Editing a minibinder against a bacterial 3'-5' exonuclease

The site on this bacterial 3'-5' exonuclease posed a problem of mixed chemistry: acidic, basic and nonpolar side chains lay close together, and one small helical binder had to accommodate them all. The structures and binding effects described here were a prediction model's estimates, presumably reasonable but never measured.

Target sequence: MSELQEMLNVIRSGEFLILDTETTGLERGEVVQISIIDSAGTPLINTLVKPVEEIPPSTTRIHGITNGMVASAPRFVDFVDNLRQTIGGKQVIVYNAVYDRKMLHQSAEAAGIEKTDWRALSRWWCAMEGFAEVYGDYNSMRRSYRWQKLSTAAQYYHLPVVDAHSALGDCLTTLAICKRMAGI

Starting binder, 70 residues: NNEEDDREERELRALLEELRRELEIYIYILKNGSPDPDSTKFDIAMIMFLEQDIREARAKLREVEERKAQ

Here is the predicted structure of the unmutated complex.
Amino acid sequence: MSELQEMLNVIRSGEFLILDTETTGLERGEVVQISIIDSAGTPLINTLVKPVEEIPPSTTRIHGITNGMVASAPRFVDFVDNLRQTIGGKQVIVYNAVYDRKMLHQSAEAAGIEKTDWRALSRWWCAMEGFAEVYGDYNSMRRSYRWQKLSTAAQYYHLPVVDAHSALGDCLTTLAICKRMAGI
Amino acid sequence: NNEEDDREERELRALLEELRRELEIYIYILKNGSPDPDSTKFDIAMIMFLEQDIREARAKLREVEERKAQ
Repeated sequence: MSELQEMLNVIRSGEFLILDTETTGLERGEVVQISIIDSAGTPLINTLVKPVEEIPPSTTRIHGITNGMVASAPRFVDFVDNLRQTIGGKQVIVYNAVYDRKMLHQSAEAAGIEKTDWRALSRWWCAMEGFAEVYGDYNSMRRSYRWQKLSTAAQYYHLPVVDAHSALGDCLTTLAICKRMAGI
Repeated sequence: NNEEDDREERELRALLEELRRELEIYIYILKNGSPDPDSTKFDIAMIMFLEQDIREARAKLREVEERKAQ
């Protein structure tokens, strides 16, 4: 059974979480917003995060999150145990799972906390890789399907983009795309 | 054998050229395009994976070159 078919079976089971982050968007990017929803779209985590480093104006222009907005938000260290408990042993779907796992690692590193093996903590699925196969734009040189943006996947299924540029909105969009891929 | 090694070298060099070209495109877009969170996250992910693919292809090419030099 292919990786895509396994992910579709997970989606049909209803036993999965969706995770998304907003970040400072740089090589040493940190999480500034994180949302986790269940298969029904119910938020389990939905919070701003105060990064260690200041948020660059260029990333604020993208997601609308300012240094003022996160000034009283929890730091990564303040909620990381709750995060581990929420996703531990779970099926976690992310639209670009490698990116968000990298941002989790970088946030923990910046906070100076003990390294978490995020990849081993949960079973991760990348909806971007799954949708690339559905979309079908094959690159024969690389022998792989070209990745597509979240907005392209939403347009493919004629879905509205709700609350774009927020972690919760992008989770809900990802959930809708996943349900369309799975035929539910 | 030499024929198989020559073909593998040609394929790896062609792959590297394509990967480098694609990498340059995403770096340019990230630095010069109109930012939005969907595009920024996508462009960073493409850069990360293209850099990994380049490292892997270079390693395979070095192995072929070493075989041909022996």

The binder met the site mainly through its second helix, which faced the target's acidic Asp20 and Asp100, aromatic Tyr99 and Trp147, and basic Lys149. Its first helix lay beside the target's Met141 and Arg142. Each candidate was made from, and compared with, the best design so far, called the reference.

1. M46L+L50D was expected to weaken the complex. In the starting binder's second helix, Met46 rested against the target's Trp147, and Leu50 grazed the target's Arg142. An aspartate near that arginine might have seemed attractive, but the candidate could not be placed reliably, so neither new side chain could be assessed.

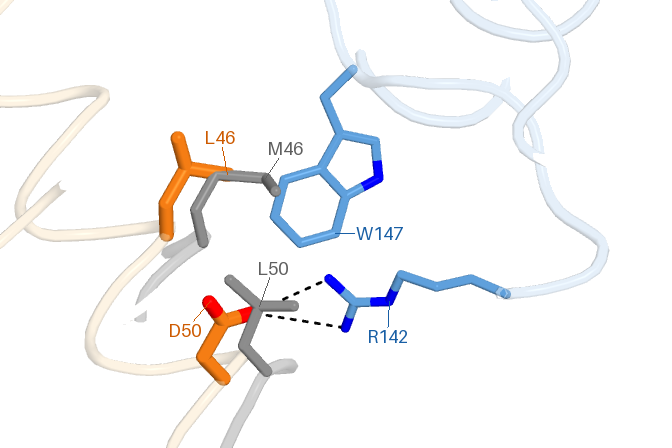
M46L+L50D beside the target's Arg142 and Trp147, with old side chains gray, new ones orange and target residues blue. Dashes in these pictures mark polar contacts in a single prediction; only those that persist from model to model count as bonds in the text.

2. Adding A14I+K41F loosened the predicted grip. The binder's Ala14, in the first helix, only brushed the target's Met141. Its Lys41, in the second, formed salt bridges with the target's Asp20 and Asp100, hydrogen-bonded to the Thr21 backbone and lay along Tyr99. Phenylalanine could supply neither charge nor hydrogen bond, a plausible reason why no dependable binding arrangement emerged.

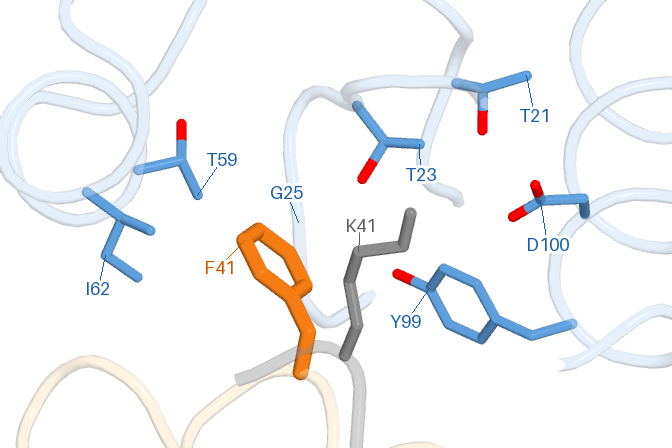
K41F among target residues including Thr21, Ile62, Tyr99 and Asp100.

3. For E22K+A45L, the binding prediction fell below the reference. The binder's Glu22, in the first helix, had paired with the target's Arg142, so lysine presumably turned attraction into repulsion. In the second helix, leucine added considerable bulk where Ala45 had skimmed the target's Asn96 and Trp147. The candidate's placement was uncertain, and either edit could have been responsible.

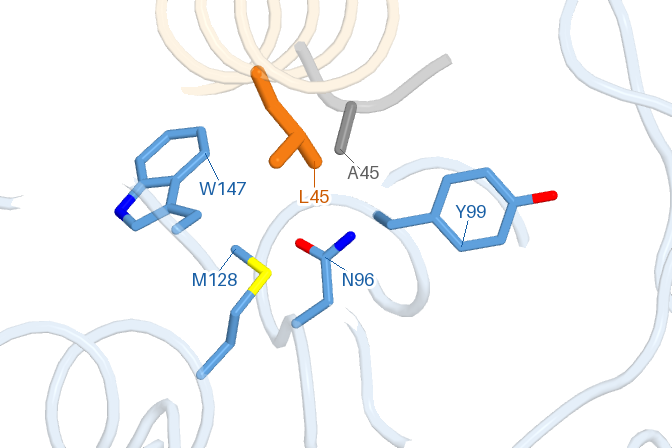
A45L with the target's Asn96, Tyr99, Met128 and Trp147.

4. With S39D+F49H, predicted binding was enhanced, and this candidate became the reference. In the second helix, Asp39 replaced serine's hydrogen bond to the target's Lys149 with a salt bridge. The binder's His49 gave up phenylalanine's contact with the target's Val98, stayed against Trp147 and hydrogen-bonded to Arg142. Better polar pairing apparently outweighed the losses, which included hydrogen bonds from the binder's Asp38 to the target's Ser151.

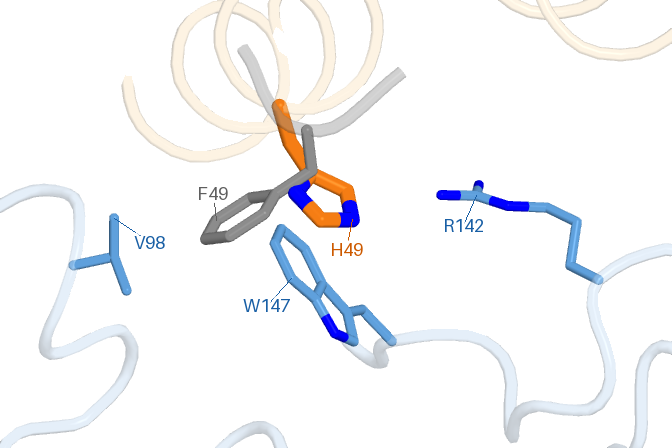
F49H with the target's Val98, Arg142 and Trp147.

5. The E18S+L19S+D38S+A45V candidate looked like a better binder in the prediction, and all its edits were kept. The binder's Val45 nestled against the target's Asn96, Tyr99 and Trp147, suggesting that it filled space alanine had left empty. Of the new serines, Ser18 stayed on the target's Met141, Ser19 largely withdrew from Arg142, and Ser38 settled against Ala164. The binder's Asp39 gained a hydrogen bond to the target's Ser151, while its Glu22 lost the salt bridge to Arg142. No edit could be credited alone.

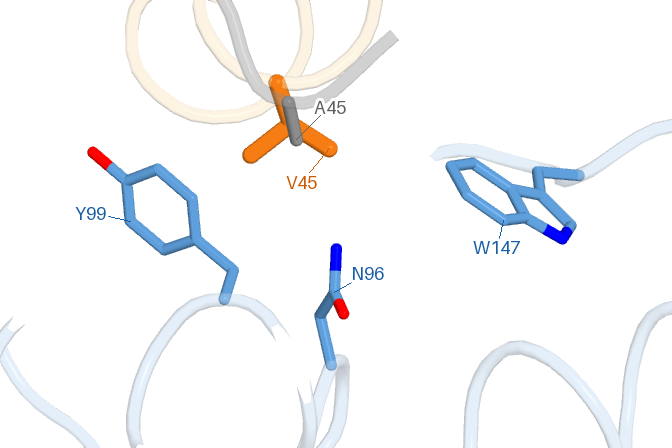
A45V with the target's Asn96, Tyr99 and Trp147.

6. The L15S+D36E candidate was predicted to bind less avidly than the reference. In the first helix, Leu15 had covered the target's Met141, which the small, polar serine hardly reached. In the binder's loop, Glu36 lost aspartate's faint contact with the target's Ala164 and His165. The binder's Glu22 regained its salt bridge, but its Asp39 lost the bond to the target's Ser151. Reduced nonpolar contact may have contributed.

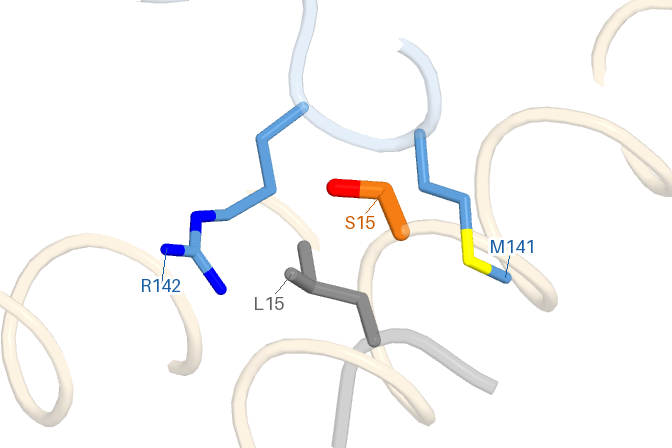
L15S near the target's Met141 and Arg142.

7. L15I+S18L+D39K+V45L was expected to weaken the complex greatly. With no trustworthy structure, explanations rested on the old contacts. The binder's Lys39 put positive charge where aspartate had paired with the target's Lys149, and its Leu45 may have overfilled the space that valine occupied. The first-helix edits also reshaped the surface facing the target's Met141.

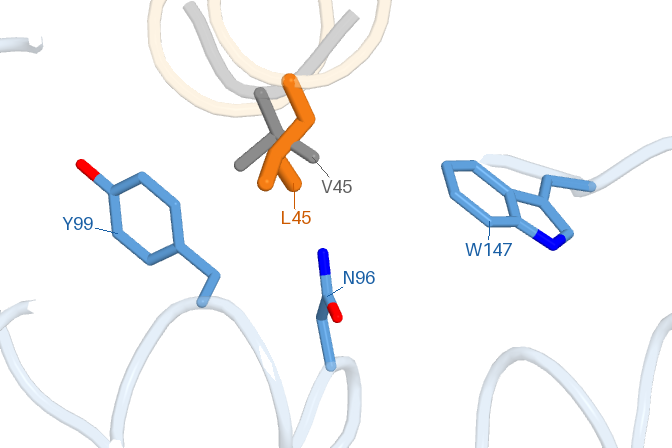
V45L with the target's Asn96, Tyr99 and Trp147.

8. Grafting D36S+T40H+E51K onto the reference improved its modelled grip, making this the new reference. The binder's His40 lay against the target's Ile62, as threonine had, while Ser36 remained peripheral and Lys51 found no lasting partner. Nearby, the binder's Pro37 gained contact with the target's Ile62 and its Ser38 with Leu150, although its Leu30 and Met48 left Ile62 and Tyr99, respectively. The start of the second helix may have seated better, but the edited residues' own contacts explained little.

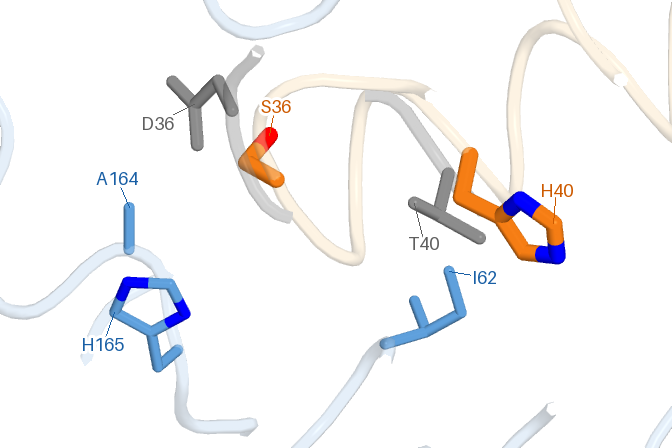
T40H+D36S near the target's Ile62, Ala164 and His165.

9. For D43S+D53V, predicted binding improved, and both second-helix edits were carried forward. The binder's Ser43 dropped aspartate's marginal contact with the target's Lys149. Its Val53 traded a salt bridge with the target's Arg142 for nonpolar contact with the same residue. Exposed ion pairs often contribute little because water competes for them, which might explain why the trade was tolerated, though the contacts did not clearly account for the gain.

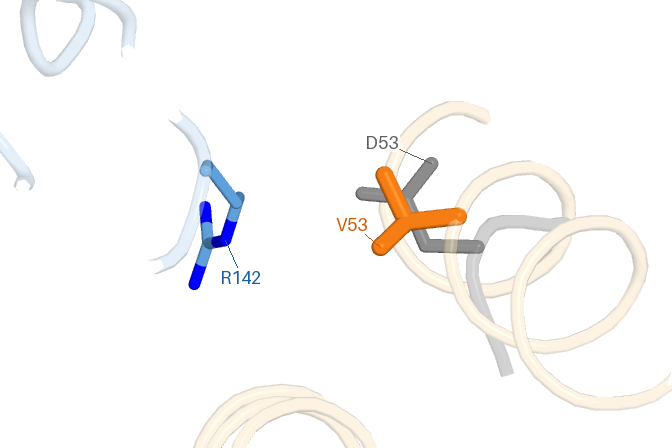
D53V beside the target's Arg142.

10. With E17A+P35G, predicted binding was essentially preserved, and the reference stayed as it was. Neither binder position, one in the first helix and one in the loop, held steady contact with the target before or after, consistent with the neutral result.

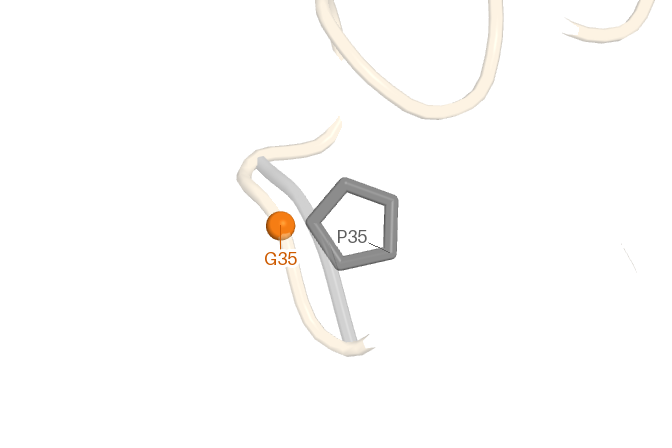
P35G, with no target residue near enough to be drawn.

11. The P37E+K41R candidate looked like a worse binder in the model. The binder's Pro37 had fitted against the target's Glu22, Ile62, His63 and His165; glutamate kept Ile62 and His165, hydrogen-bonding to the latter. The binder's Arg41 still bound the target's Asp20 and Thr21 backbone, but exchanged Asp100 for the target's Glu22 and left Tyr99. Contacts with the target's Leu150 and Ser151 also disappeared. Conserving the charge evidently did not conserve the geometry.

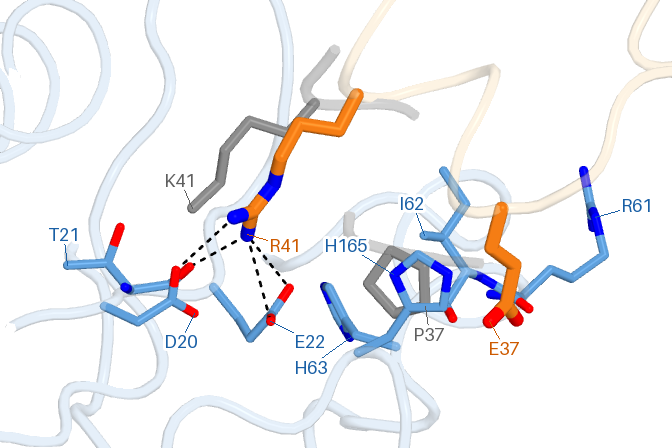
K41R+P37E among target residues including Asp20, Thr21, Glu22, Ile62 and His165.

12. The E22Q+S38G+K41P+F42Y candidate was predicted to bind far less avidly. It removed the charge with which the binder's Glu22 held the target's Arg142, the serine touching Leu150 and the lysine among the target's acids. It also altered the binder's Phe42, which sat against the target's Met128, Trp147, Gln148 and Lys149. Glycine and proline may have destabilized the second helix as well, but no convincing placement was available to show this.

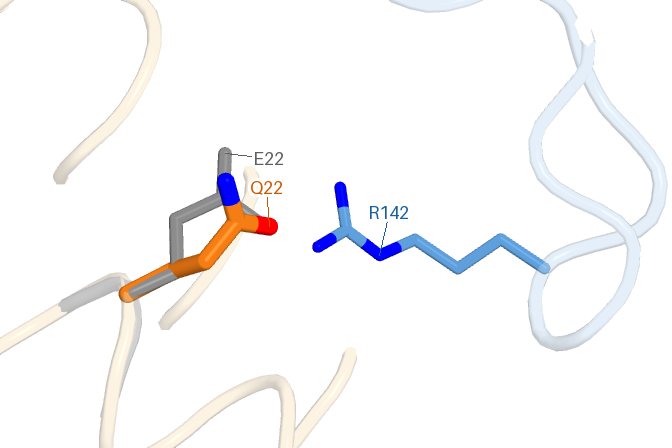
E22Q beside the target's Arg142, with the candidate laid onto the earlier design's pose.

13. F42E+H49N was expected to weaken the complex severely. Both of the original binder rings had lain against the target's Trp147. Glutamate introduced a charge into the largely nonpolar seat of Phe42, and asparagine offered less surface than His49. Lost ring packing was a reasonable inference, although the candidate had no reliable bound structure.

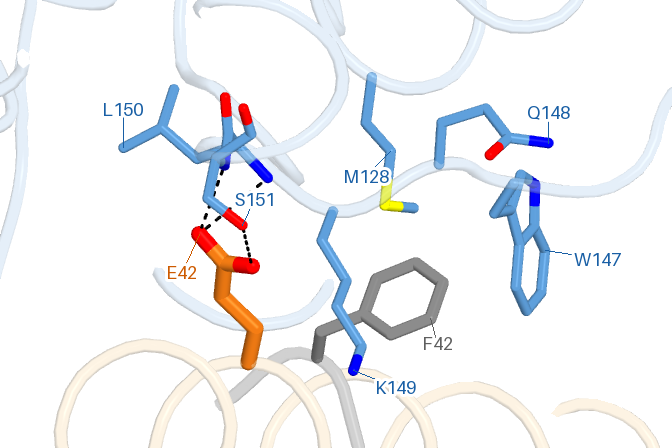
F42E among target residues including Met128, Trp147, Gln148 and Lys149.

14. Introducing A14M+K41R+F42Y loosened the computed grip. The binder's Met14 only grazed the target's Met141, as alanine had. Its Tyr42 kept phenylalanine's neighbours and added a hydrogen bond to the target's Trp147 backbone, but its Met46 lost contact with Trp147. Arg41 again paired with the target's Asp20 and Glu22 instead of Asp100, this time retaining Tyr99. That recurring switch cast suspicion on arginine without isolating it.

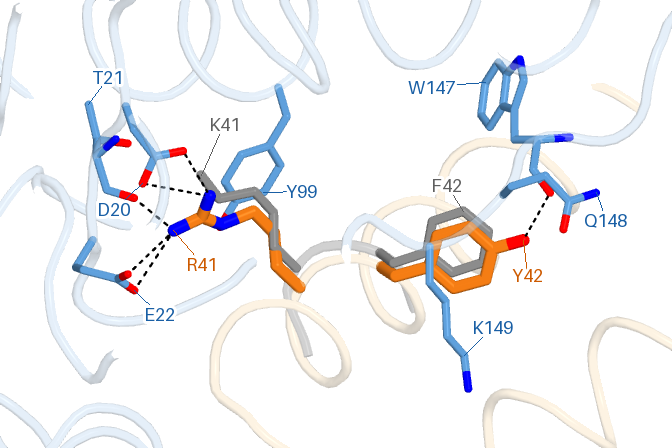
K41R+F42Y with target residues including Asp20, Glu22, Tyr99 and Trp147.

15. For L15E+S36V+F42Q+H49I, the binding prediction dropped steeply, and the binder's position was left unresolved. Glu15 put charge where leucine had met the target's Met141, while Val36 changed a peripheral loop residue. Gln42 and Ile49 removed the binder's rings beside the target's Trp147. Glutamine was neutral, so unwanted charge at position 42 could not explain both this result and candidate 13; missing aromatic surface could.

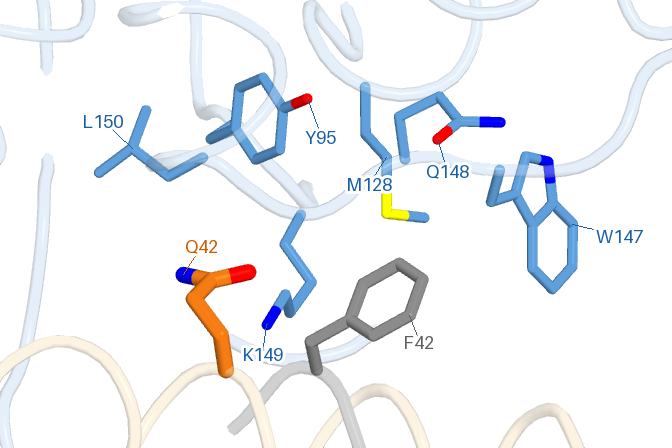
F42Q among target residues including Tyr95, Met128, Trp147 and Lys149.

16. With P37H+K41I, predicted binding was diminished. The binder's His37 kept most of proline's neighbours and hydrogen-bonded to the target's Glu22, but left His165. Its Ile41 retained contact with the target's Tyr99 while losing the bonds to Asp20, Asp100 and Thr21. Nonpolar contact alone seemed a poor substitute for lysine's charged tip.

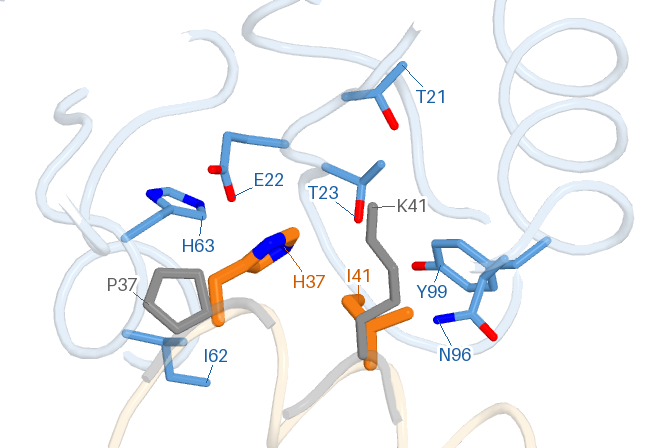
P37H+K41I among target residues including Thr21, Glu22, Ile62, His63 and Tyr99.

17. The D39E+K41H+F42Y candidate looked like a much worse binder in the prediction. The binder's longer Glu39 scarcely met the target's Lys149 and lost the bond to Ser151. Its His41, shorter than lysine and usually uncharged, kept only the target's Tyr99. Its Tyr42 again hydrogen-bonded to the target's Trp147 backbone but left Met128. Contacts with the target's His63 and Leu150 also vanished, suggesting that this whole stretch of helix fitted less well.

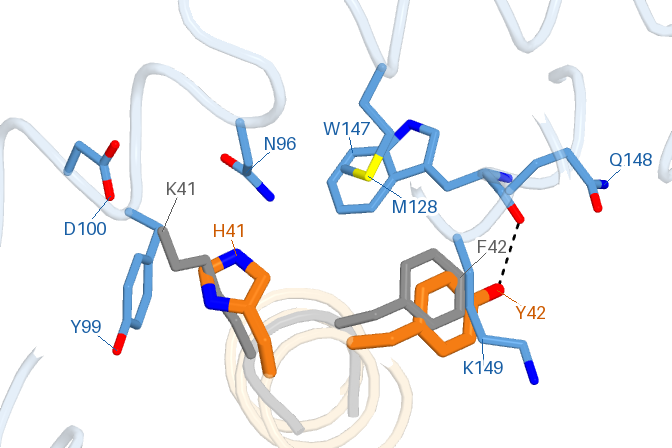
F42Y+K41H among target residues including Tyr99, Asp100, Met128 and Trp147.

The best design was candidate 9, which combined the edits of candidates 4, 5, 8 and 9. It had a confidently modelled interface and was predicted to bind far better than the starting design.

Final binder: NNEEDDREERELRALLESSRRELEIYIYILKNGSPSPSDHKFSIVMIMHLKQVIREARAKLREVEERKAQ

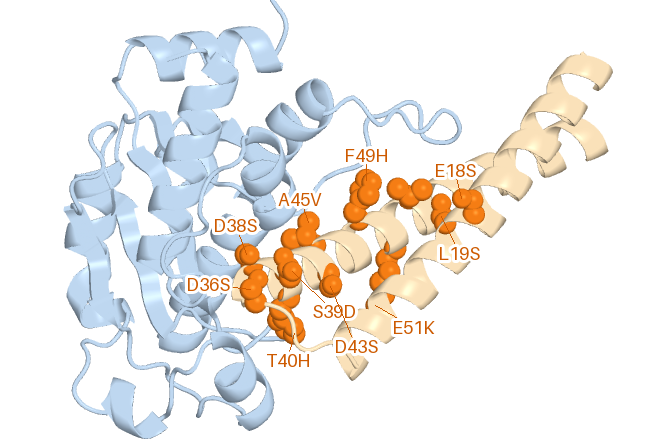
The final complex, with the target pale blue, the binder pale orange and side chains that differ from the start shown as orange spheres.

Because edits always came in groups, the lessons were patterns, not proofs about single residues. The predictions favored a second helix carrying Lys41 toward the target's Asp20, Asp100 and Thr21 backbone, with Phe42 against the target's Met128 and Trp147. Every candidate replacing either fared worse, even with arginine or tyrosine. Around these, they favored a short acid at binder position 39 for the target's Lys149 and Ser151, a compact valine at 45, Met46 and His49 along the target's Trp147, and Pro37 and His40 against its Ile62. At the edge, the best design covered the target's Met141 with Leu15 and met Arg142 with acidic Glu22 and nonpolar Val53.

The predictions argued against lysine at binder positions 22 and 39, which faced basic target residues, against leucine at 45, and against polar or charged replacements for Leu15. They also disfavored giving up the ring at 42 or the lysine at 41, even when the candidate gained a hydrogen bond elsewhere.